# Reading the interface of a minibinder against FlbY

The binder covered a long, mostly helical face of FlbY, a flagellar basal-body protein from Alphaproteobacteria, where leucines and isoleucines mingle with charged side chains. The starting design was a 68-residue minibinder with two helices joined by a loop. All structures and binding changes here were a model's predictions, not observations.

Target sequence: MNLPKRINDLLNVINKLSKIIIMETEHLKKNKRPSEIKSLEKDKTSLSNYYEKEIKELSLLPRDSFTDSTSELEILKSTLNKFKKILDDHNRALFAAKTVTERMIKSISEEVARINNPPRGYNNYSMSFLTPKSNQKPVSIVLNEII

Starting binder: MSEQEKIKKELEKLQEKAEKIMEEAEKKGNGKPPISKETIIIILGAILLAYIFNADAEEVIDEFIDLF

The predicted pose of the binder on its target:
């Protein structure tokens, strides 16, 4: 069994996944269309399946198996730590996209509530004219396909 | 329940709430909402799937590094 080759193959897969995740993170931050992100999904799934399987299999090997692969193992650990930071940044971008979507949904819910229960006090005759507070557009981080 | 599972359930509940709100907005609005119900559900679904991917990918990292 050629453990150094297995580790190097896994490193290549992690680097490819990292590039895809960085690209998705940039698209989320720059309000790119979701369709541009979707084209990477097949590659992401294939690489992810290999990555998860190989990490789990390596985790089951006895520590003695790595005696002649110490330098490859240290590179793998370093690369996994970098990959984790890339995933953390991706999580932050996803959280921002979720928050933006929540605010848009809340704004729509509040507009519907105003139509059903107009502001009290005296009311102007043009209730349908109450919408102009929003120069707010639907938020654009994940919404390039509004159209 | 893990942190990852809490966020997954939160997103699933948000998707359910969004569906109801968007249905009411489409019925009661004088015009079309700026975004359709279907588009909102697709966006939230994509966010959920991406979050699940990240959680699964990170889980195996922590286990591996703890062993070595």
């Amino acid at each position: 069994m050629n453990l150094p080759k297995r580790i190097n193959d896994l490193l290549n897969v992690i680097n490819k996944l990292s590039k895809i995740i960085i690209m998705e993170t940039e698209h989320l931050k720059k309000n790119k269309r979701p369709s541009e992100i979707k084209s990477l999904e097949k590659d992401k799934t294939s690489l992810s399946n290999y990555y998860e399987k190989e990490i789990k299999e390596l985790s089951l090997l006895p520590r003695d198996s790595f005696t002649d692969s110490t330098s490859e193992l240290e590179i793998l650990k370093s690369t996994l730590n970098k990959f984790k930071k890339i995933l953390d940044d991706h999580n932050r971008a996803l959280f921002a996209a979720k928050t933006v979507t929540e605010r848009m949904i809340k704004s729509i819910s509040e507009e519907v509530a105003r139509i059903n229960n107009p502001p009290r006090g005296y009311n102007n005759y043009s209730m349908s004219f109450l919408t102009p507070k929003s120069n707010q557009k639907p938020v654009s981080i994940v919404l390039n396909e509004i159209i | 329940m893990s942190e990852q599972e809490k966020i997954k359930k939160e997103l699933e509940k948000l998707q359910e709430k969004a569906e109801k709100i968007m249905e009411e907005a489409e019925k009661k609005g004088n015009g079309k909402p700026p975004i359709s119900k279907e588009t909102i559900i697709i966006i939230l679904g994509a966010i959920l799937l991406a979050y699940i991917f990240n959680a699964d990918a990170e889980e195996v990292i922590d286990e591996f590094i703890d062993l070595f």

Every change was made to the binder, on the best design so far, and judged against that design. Residues belong to the binder unless marked as the target's.

## 1. p.Glu10Leu and p.Ala18Lys

With p.Glu10Leu and p.Ala18Lys in helix 1, the target was predicted to be engaged far worse. Glu10 had formed a salt bridge with target Lys98, which leucine could not replace. Ala18 had rested against target Ile105, whereas the long, charged lysine only grazed target Ile146 and Ile147 in a different binding pose. Either change could have been responsible.

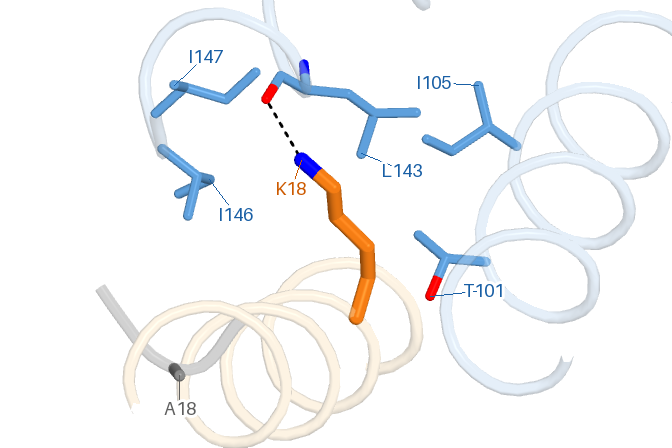
p.Ala18Lys near target Ile105, Ile146 and Ile147, with the old binder overlaid on the new pose (old side chain gray, new orange, target residues blue). Each close-up shows one of several predicted models, with close polar atoms joined by dashes; a bond that most other predictions lack is treated as absent in the text.

## 2. p.Ile21Phe and p.Ala50Val

After p.Ile21Phe in helix 1 and p.Ala50Val in helix 2, the binder was expected to bind far more loosely. Ile21 had touched target Ile105 and Ser109, and Ala50 target Leu94. Both replacements were bulkier, so crowding was possible, but the mutant could not be placed reliably enough to tell.

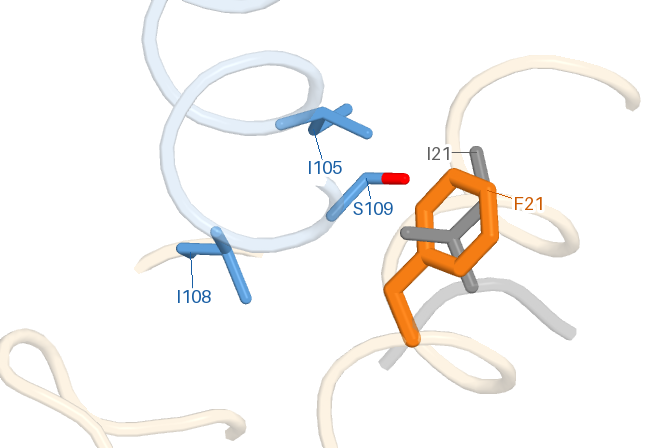
p.Ile21Phe with target Ile105, Ile108 and Ser109.

## 3. p.Thr39Glu and p.Tyr51Gln

As for p.Thr39Glu and p.Tyr51Gln in helix 2, predicted binding was tighter. Thr39 had lacked a lasting partner, but Glu39 reached target Pro34. Tyr51 had only skimmed target Asn91 and Leu94, while the slimmer glutamine settled against that leucine. Ile42 and Ile43 also gained contact with target Pro34, suggesting a better-seated helix. Both changes were carried forward.

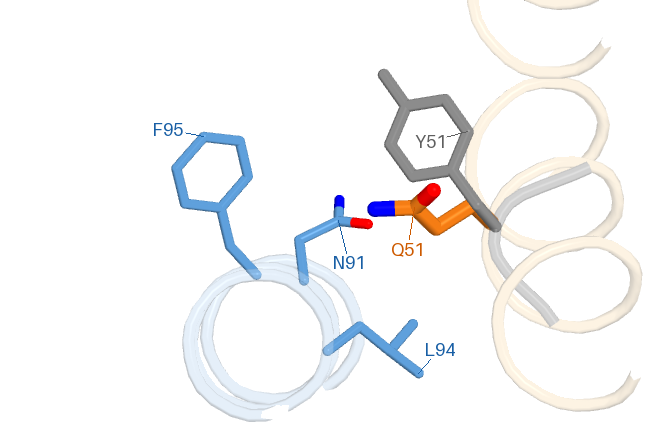
p.Tyr51Gln with target Asn91, Leu94 and Phe95.

## 4. p.Gln51Leu and p.Asp62Pro

With p.Gln51Leu and p.Asp62Pro in helix 2, the binder plausibly bound worse in the model. Leu51 kept target Leu94 and added target Phe95, but Pro62 gave up the salt bridge to target Lys84. Proline also lacks the backbone NH that a helix uses for hydrogen bonding, so it may have disturbed the helix.

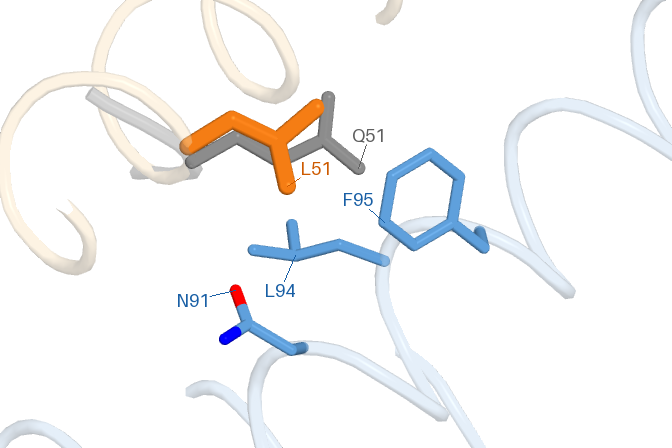
p.Gln51Leu with target Asn91, Leu94 and Phe95.

## 5. p.Glu39Tyr and p.Gln51Ile

With p.Glu39Tyr and p.Gln51Ile in place, modelled engagement was far worse. Tyr39 still met target Pro34, and Ile51 added target Phe95 to its contact with target Leu94. Farther along, Ala57 lost its packing against target Tyr51, and Glu58 its hydrogen bond to target Asn91. Extra hydrophobic contact at position 51 apparently did not compensate.

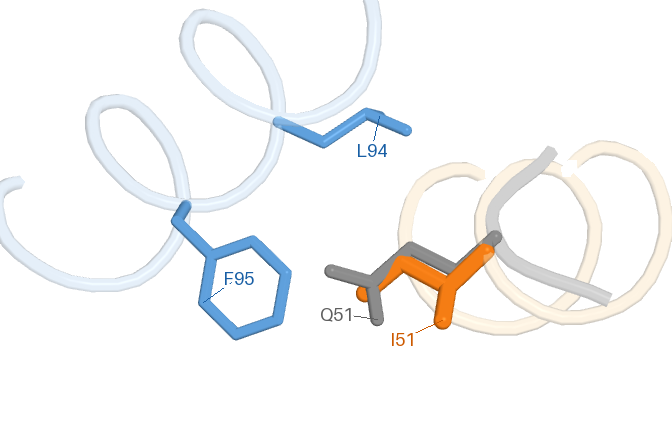
p.Gln51Ile with target Leu94 and Phe95.

## 6. p.Ala57Pro and p.Ile61Phe

After p.Ala57Pro and p.Ile61Phe in helix 2, predicted binding was far looser. Ala57 had made a backbone hydrogen bond to target Tyr51, and Ile61 had nestled among target Leu80, Phe83 and Lys84. No trustworthy pose emerged, leaving a distorted helix or an oversized ring as guesses.

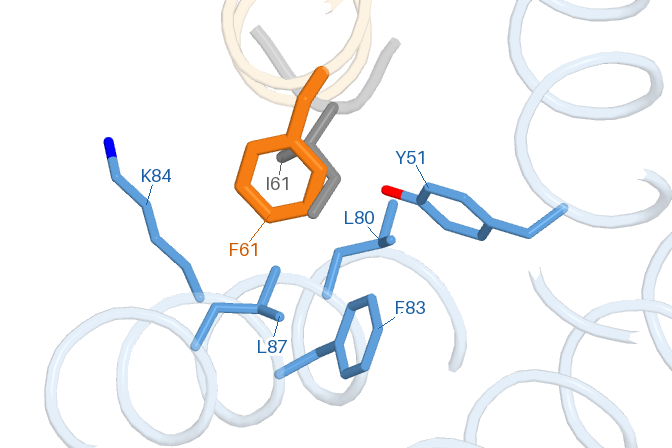
p.Ile61Phe with target Tyr51, Leu80, Phe83, Lys84 and Leu87.

## 7. p.Leu44Gln and p.Ile47Leu

For p.Leu44Gln and p.Ile47Leu, midway along helix 2, the prediction was much weaker binding. Gln44 still touched target Thr101, now with a polar side chain, and Leu47 kept target Ala97 and Lys98 but lost target Leu94. The pose shifted and Glu10 lost its salt bridge to target Lys98, suggesting that this stretch helped position the whole binder.

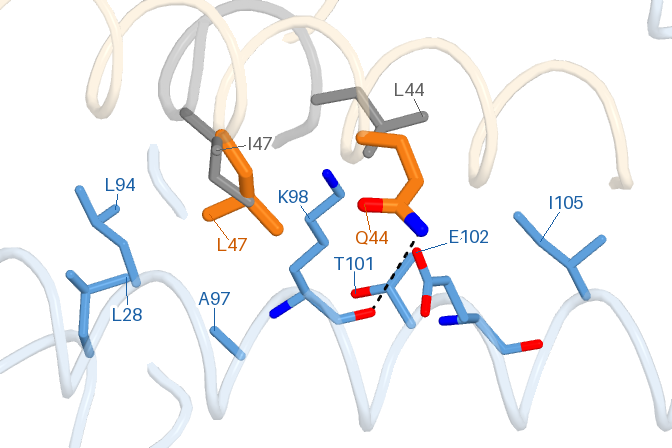
p.Leu44Gln and p.Ile47Leu with target Leu94, Ala97, Lys98 and Thr101.

## 8. p.Ile21Val and p.Asn30Val

With p.Ile21Val in helix 1 and p.Asn30Val in the loop, the binder was computed to bind better. The smaller Val21 kept target Ile108 and Ser109 and also reached target Ile105. Asn30 had made no persistent contact, whereas Val30 lay against target Glu111, Val112 and Ile115, probably extending the hydrophobic interface. Their contributions were not separated, and both were carried forward.

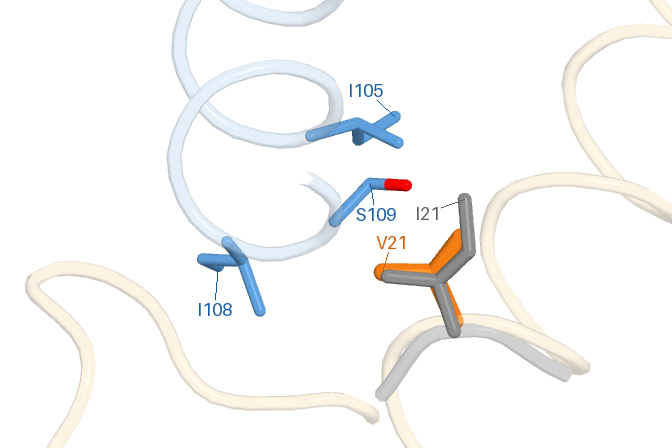
p.Ile21Val with target Ile105, Ile108 and Ser109.

## 9. p.Ala57Tyr and p.Val60Ala

With p.Ala57Tyr and p.Val60Ala in helix 2, predicted engagement was about the same. Tyr57 kept the backbone bond to target Tyr51, reached target Leu17, Ile21, Phe83 and Leu87, and hydrogen-bonded to target Ser48. Ala60 kept target Ile55 but traded target Lys56 for target Tyr51. Shrinking position 60 may have offset any gain, and neither change was kept.

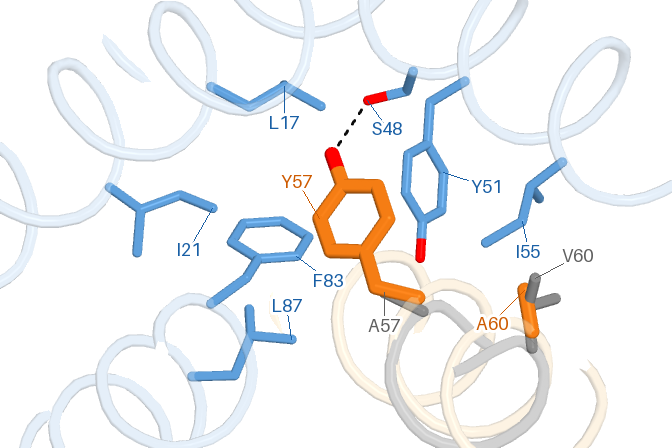
p.Ala57Tyr and p.Val60Ala with target Ser48, Tyr51, Ile55, Phe83 and Leu87.

## 10. p.Ile47Leu and p.Ala50Gly

After p.Ile47Leu and p.Ala50Gly, the binder was expected to bind more loosely. Leu47 added target Leu94 to its contacts with target Ala97 and Lys98, but Gly50 only brushed the leucine that Ala50 had rested on. Glycine removes a methyl group and destabilizes helices, though Leu47, present in mutant 7 too, remained a suspect.

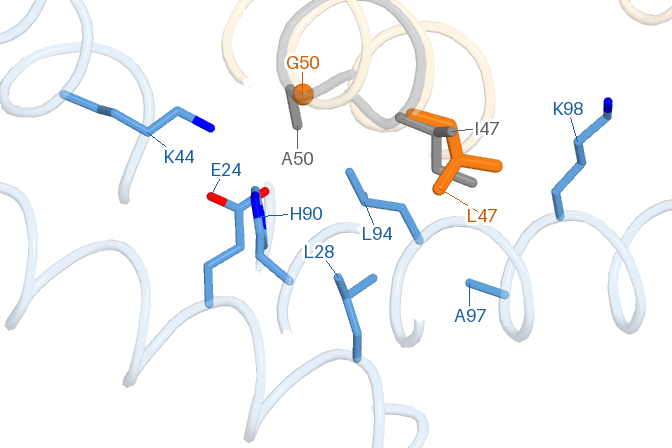
p.Ile47Leu and p.Ala50Gly with target Leu94, Ala97 and Lys98.

## 11. p.Ile61Leu and p.Ile65Met

As for p.Ile61Leu and p.Ile65Met, late in helix 2, predicted binding hardly moved. Leu61 retained target Leu80 and Lys84 but lost target Phe83. Ile65 had only grazed target Asn81, while the longer methionine reached target Lys77 and Leu80. It looked like an even hydrophobic trade, and was not kept.

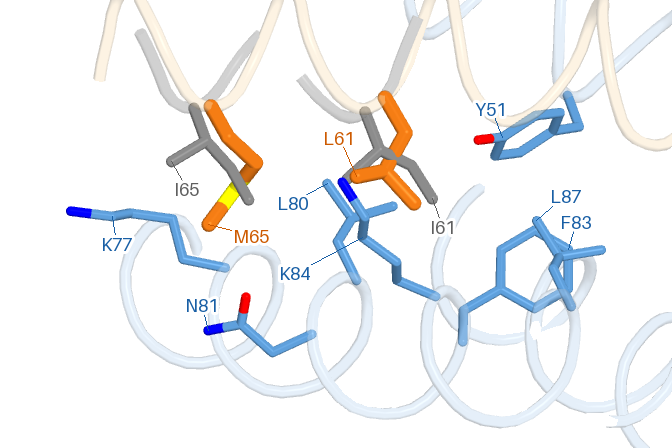
p.Ile61Leu and p.Ile65Met with target Lys77, Leu80, Phe83 and Lys84.

## 12. p.Val21Gln and p.Ala25Ile

With p.Val21Gln and p.Ala25Ile in helix 1, the model pointed to far worse binding. Gln21 kept target Ser109 but lost target Ile105 and Ile108, poor partners for an amide. Ile25 met target Ile108 and Val112 more fully than alanine had, yet Val30 lost target Glu111 and Val112, perhaps displaced by the added bulk.

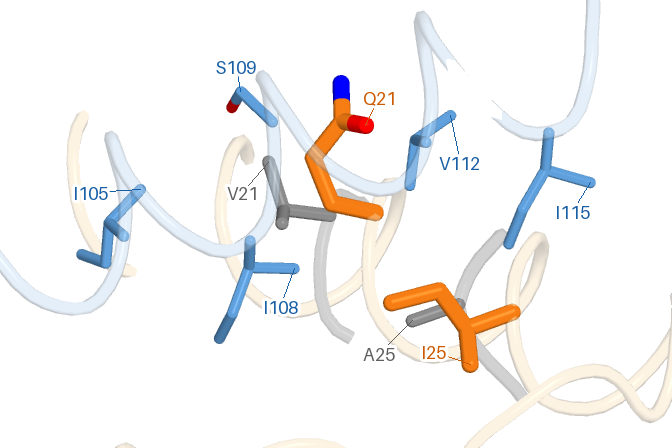
p.Val21Gln and p.Ala25Ile with target Ile105, Ile108, Ser109 and Val112.

## 13. p.Val21Glu and p.Glu58Phe

With p.Val21Glu and p.Glu58Phe in place, predicted engagement was far poorer. Glu21, like glutamine, kept only target Ser109. In helix 2, Phe58 lay against target Lys84, Leu87 and Asp88, removing a like-charge pairing with that aspartate but also the hydrogen bond to target Asn91. Losses on both helices may have added up.

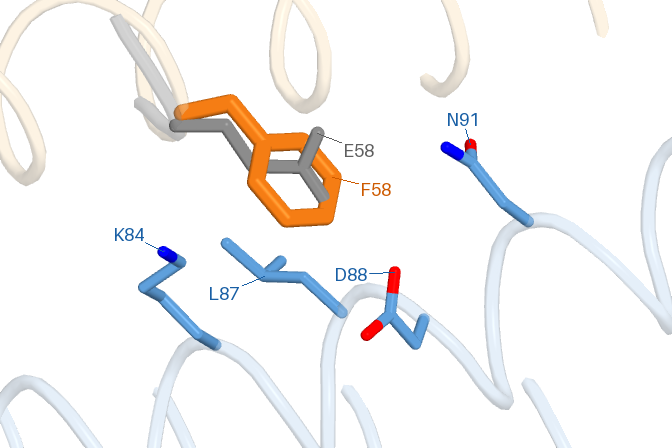
p.Glu58Phe with target Lys84, Leu87, Asp88 and Asn91.

## 14. p.Glu10Gly and p.Glu39Leu

After p.Glu10Gly and p.Glu39Leu, the computed binding was looser. Glu10 had paired with target Lys98 and, in the best design so far, Glu39 with target Arg33. Neither replacement held on to the target, and Ile42 and Ile43 left target Pro34. The salt bridges had probably helped anchor the helices.

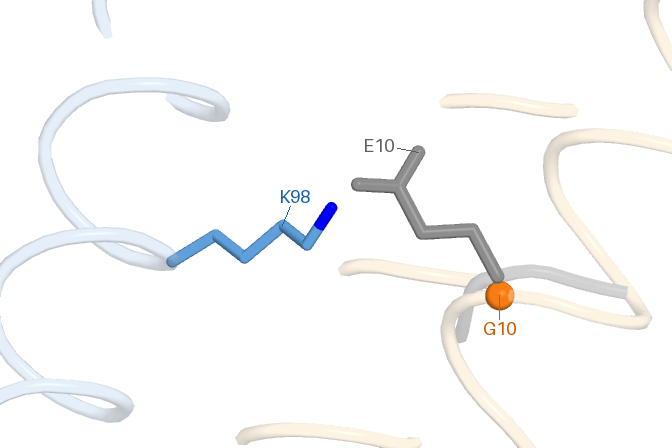
p.Glu10Gly with target Lys98.

## 15. p.Leu14Ile and p.Glu58Pro

For p.Leu14Ile in helix 1 and p.Glu58Pro in helix 2, predicted binding was far weaker. Ile14 kept target Glu102 but lost target Ile105. Pro58 gave up target Leu87 and Asn91, merely grazing target Lys84, and Asn54 also lost its hydrogen bond to that asparagine. A proline-distorted helix would fit these losses.

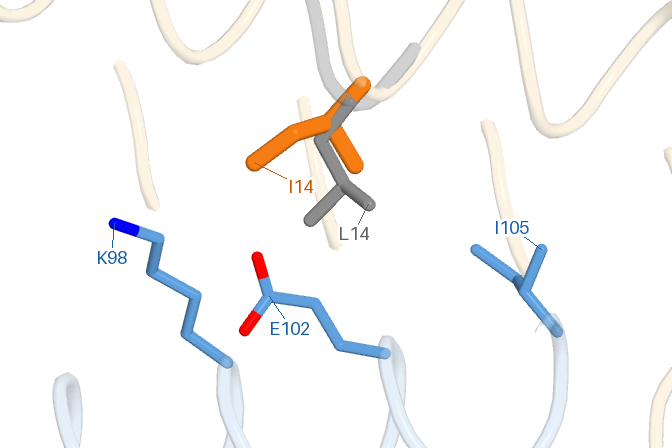
p.Leu14Ile with target Lys98, Glu102 and Ile105.

## 16. p.Leu14Tyr and p.Ala57Val

With p.Leu14Tyr and p.Ala57Val, the binder was modelled as binding far worse. Tyr14 retained target Glu102 and Ile105, while Val57 kept target Tyr51 and added target Phe83 and Leu87. Those contacts did not explain the drop, although elsewhere Pro34 lost target Met104 and Glu39 lost target Pro34.

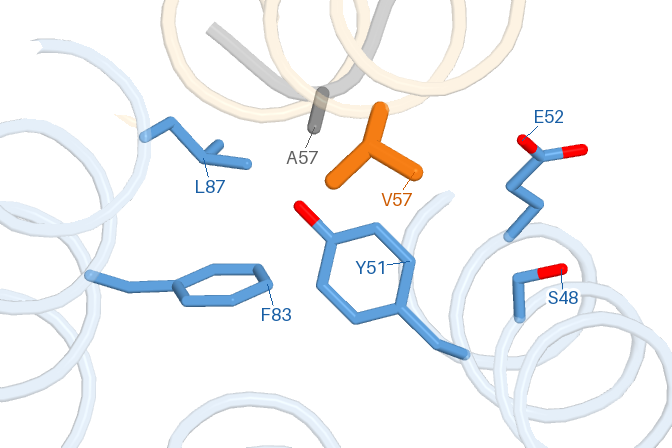
p.Ala57Val with target Tyr51, Phe83 and Leu87.

## 17. p.Asp56Lys and p.Leu67Glu

With p.Asp56Lys and p.Leu67Glu in helix 2, the target was predicted to be engaged worse. Lys56 removed a like-charge pairing with target Glu52 but scarcely reached it. Glu67 lost the leucine's contact with target Ser59 and its backbone hydrogen bond to target Arg63, which seemed the likelier cost.

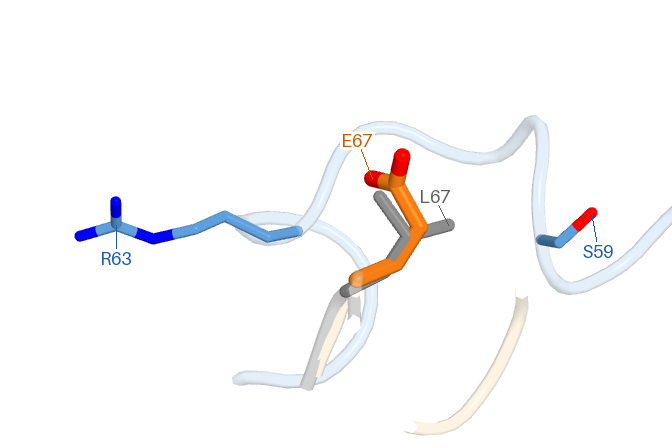
p.Leu67Glu with target Ser59 and Arg63.

## 18. p.Met22Trp and p.Asp62Ile

After p.Met22Trp in helix 1 and p.Asp62Ile in helix 2, the binder was expected to bind much as before. Met22 had touched target Ile108, and the broad tryptophan also covered target Met104 and Ile105. Ile62 lost the salt bridge to target Lys84. The effects may have cancelled, or both been small, and neither change was kept.

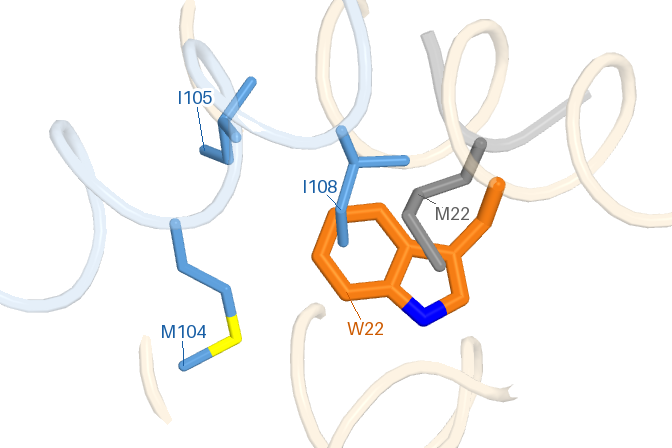
p.Met22Trp with target Met104, Ile105 and Ile108.

## 19. p.Glu10Tyr and p.Pro34Phe

As for p.Glu10Tyr and the loop change p.Pro34Phe, predicted binding was far looser. Tyr10 lay against target Lys98 and hydrogen-bonded to target Glu102, but could not form the salt bridge. Phe34 lost the proline's contact with target Met104, and Pro33 left target Ile108, suggesting that the rigid proline had shaped the loop.

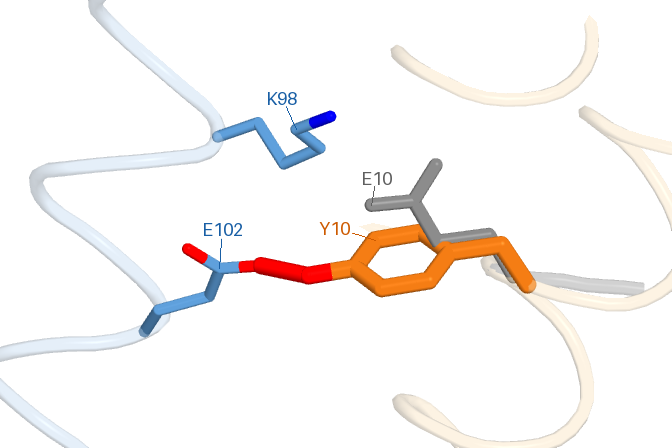
p.Glu10Tyr with target Lys98 and Glu102.

## The overall best design

Mutant 8, carrying p.Ile21Val, p.Asn30Val, p.Thr39Glu and p.Tyr51Gln, was the overall best. It was predicted to bind far better than the start, with a confidently modelled interface.

Final binder: MSEQEKIKKELEKLQEKAEKVMEEAEKKGVGKPPISKEEIIIILGAILLAQIFNADAEEVIDEFIDLF

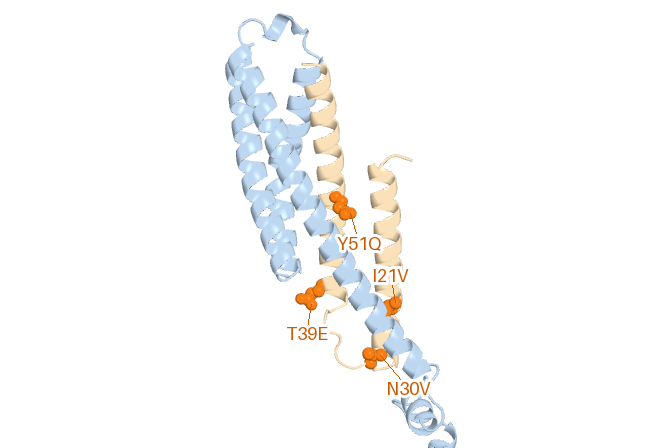
The whole final complex, with the target pale blue, the binder pale orange and side chains that differ from the start as orange spheres.

## What FlbY wants from a binder

Because changes came in pairs, single-position preferences remained inferences. The predictions favored compact hydrophobic side chains along the target stretch from Met104 to Ile115: Ala18, Val21 and Val30, with Pro34 in the loop. They also favored acids at positions 10 and 39, facing target Lys98 and Arg33.

On helix 2, the preferred design had Leu44, Ile47, Ala50 and Gln51 against target residues 94 to 101, with Asn54 and Glu58 hydrogen-bonding to target Asn91. Hydrophobic Ile61, Leu67 and the never-varied Phe64 and Phe68 held the far end. Positions 22, 57 and 65 could accept larger side chains in some pairings, without predicted gain.

The predictions argued against proline or glycine in the helices, polar or aromatic side chains at position 21, and trading away the Glu10 or Glu39 salt bridges. Added contact alone was a poor guide to predicted binding, especially when established contacts were lost elsewhere.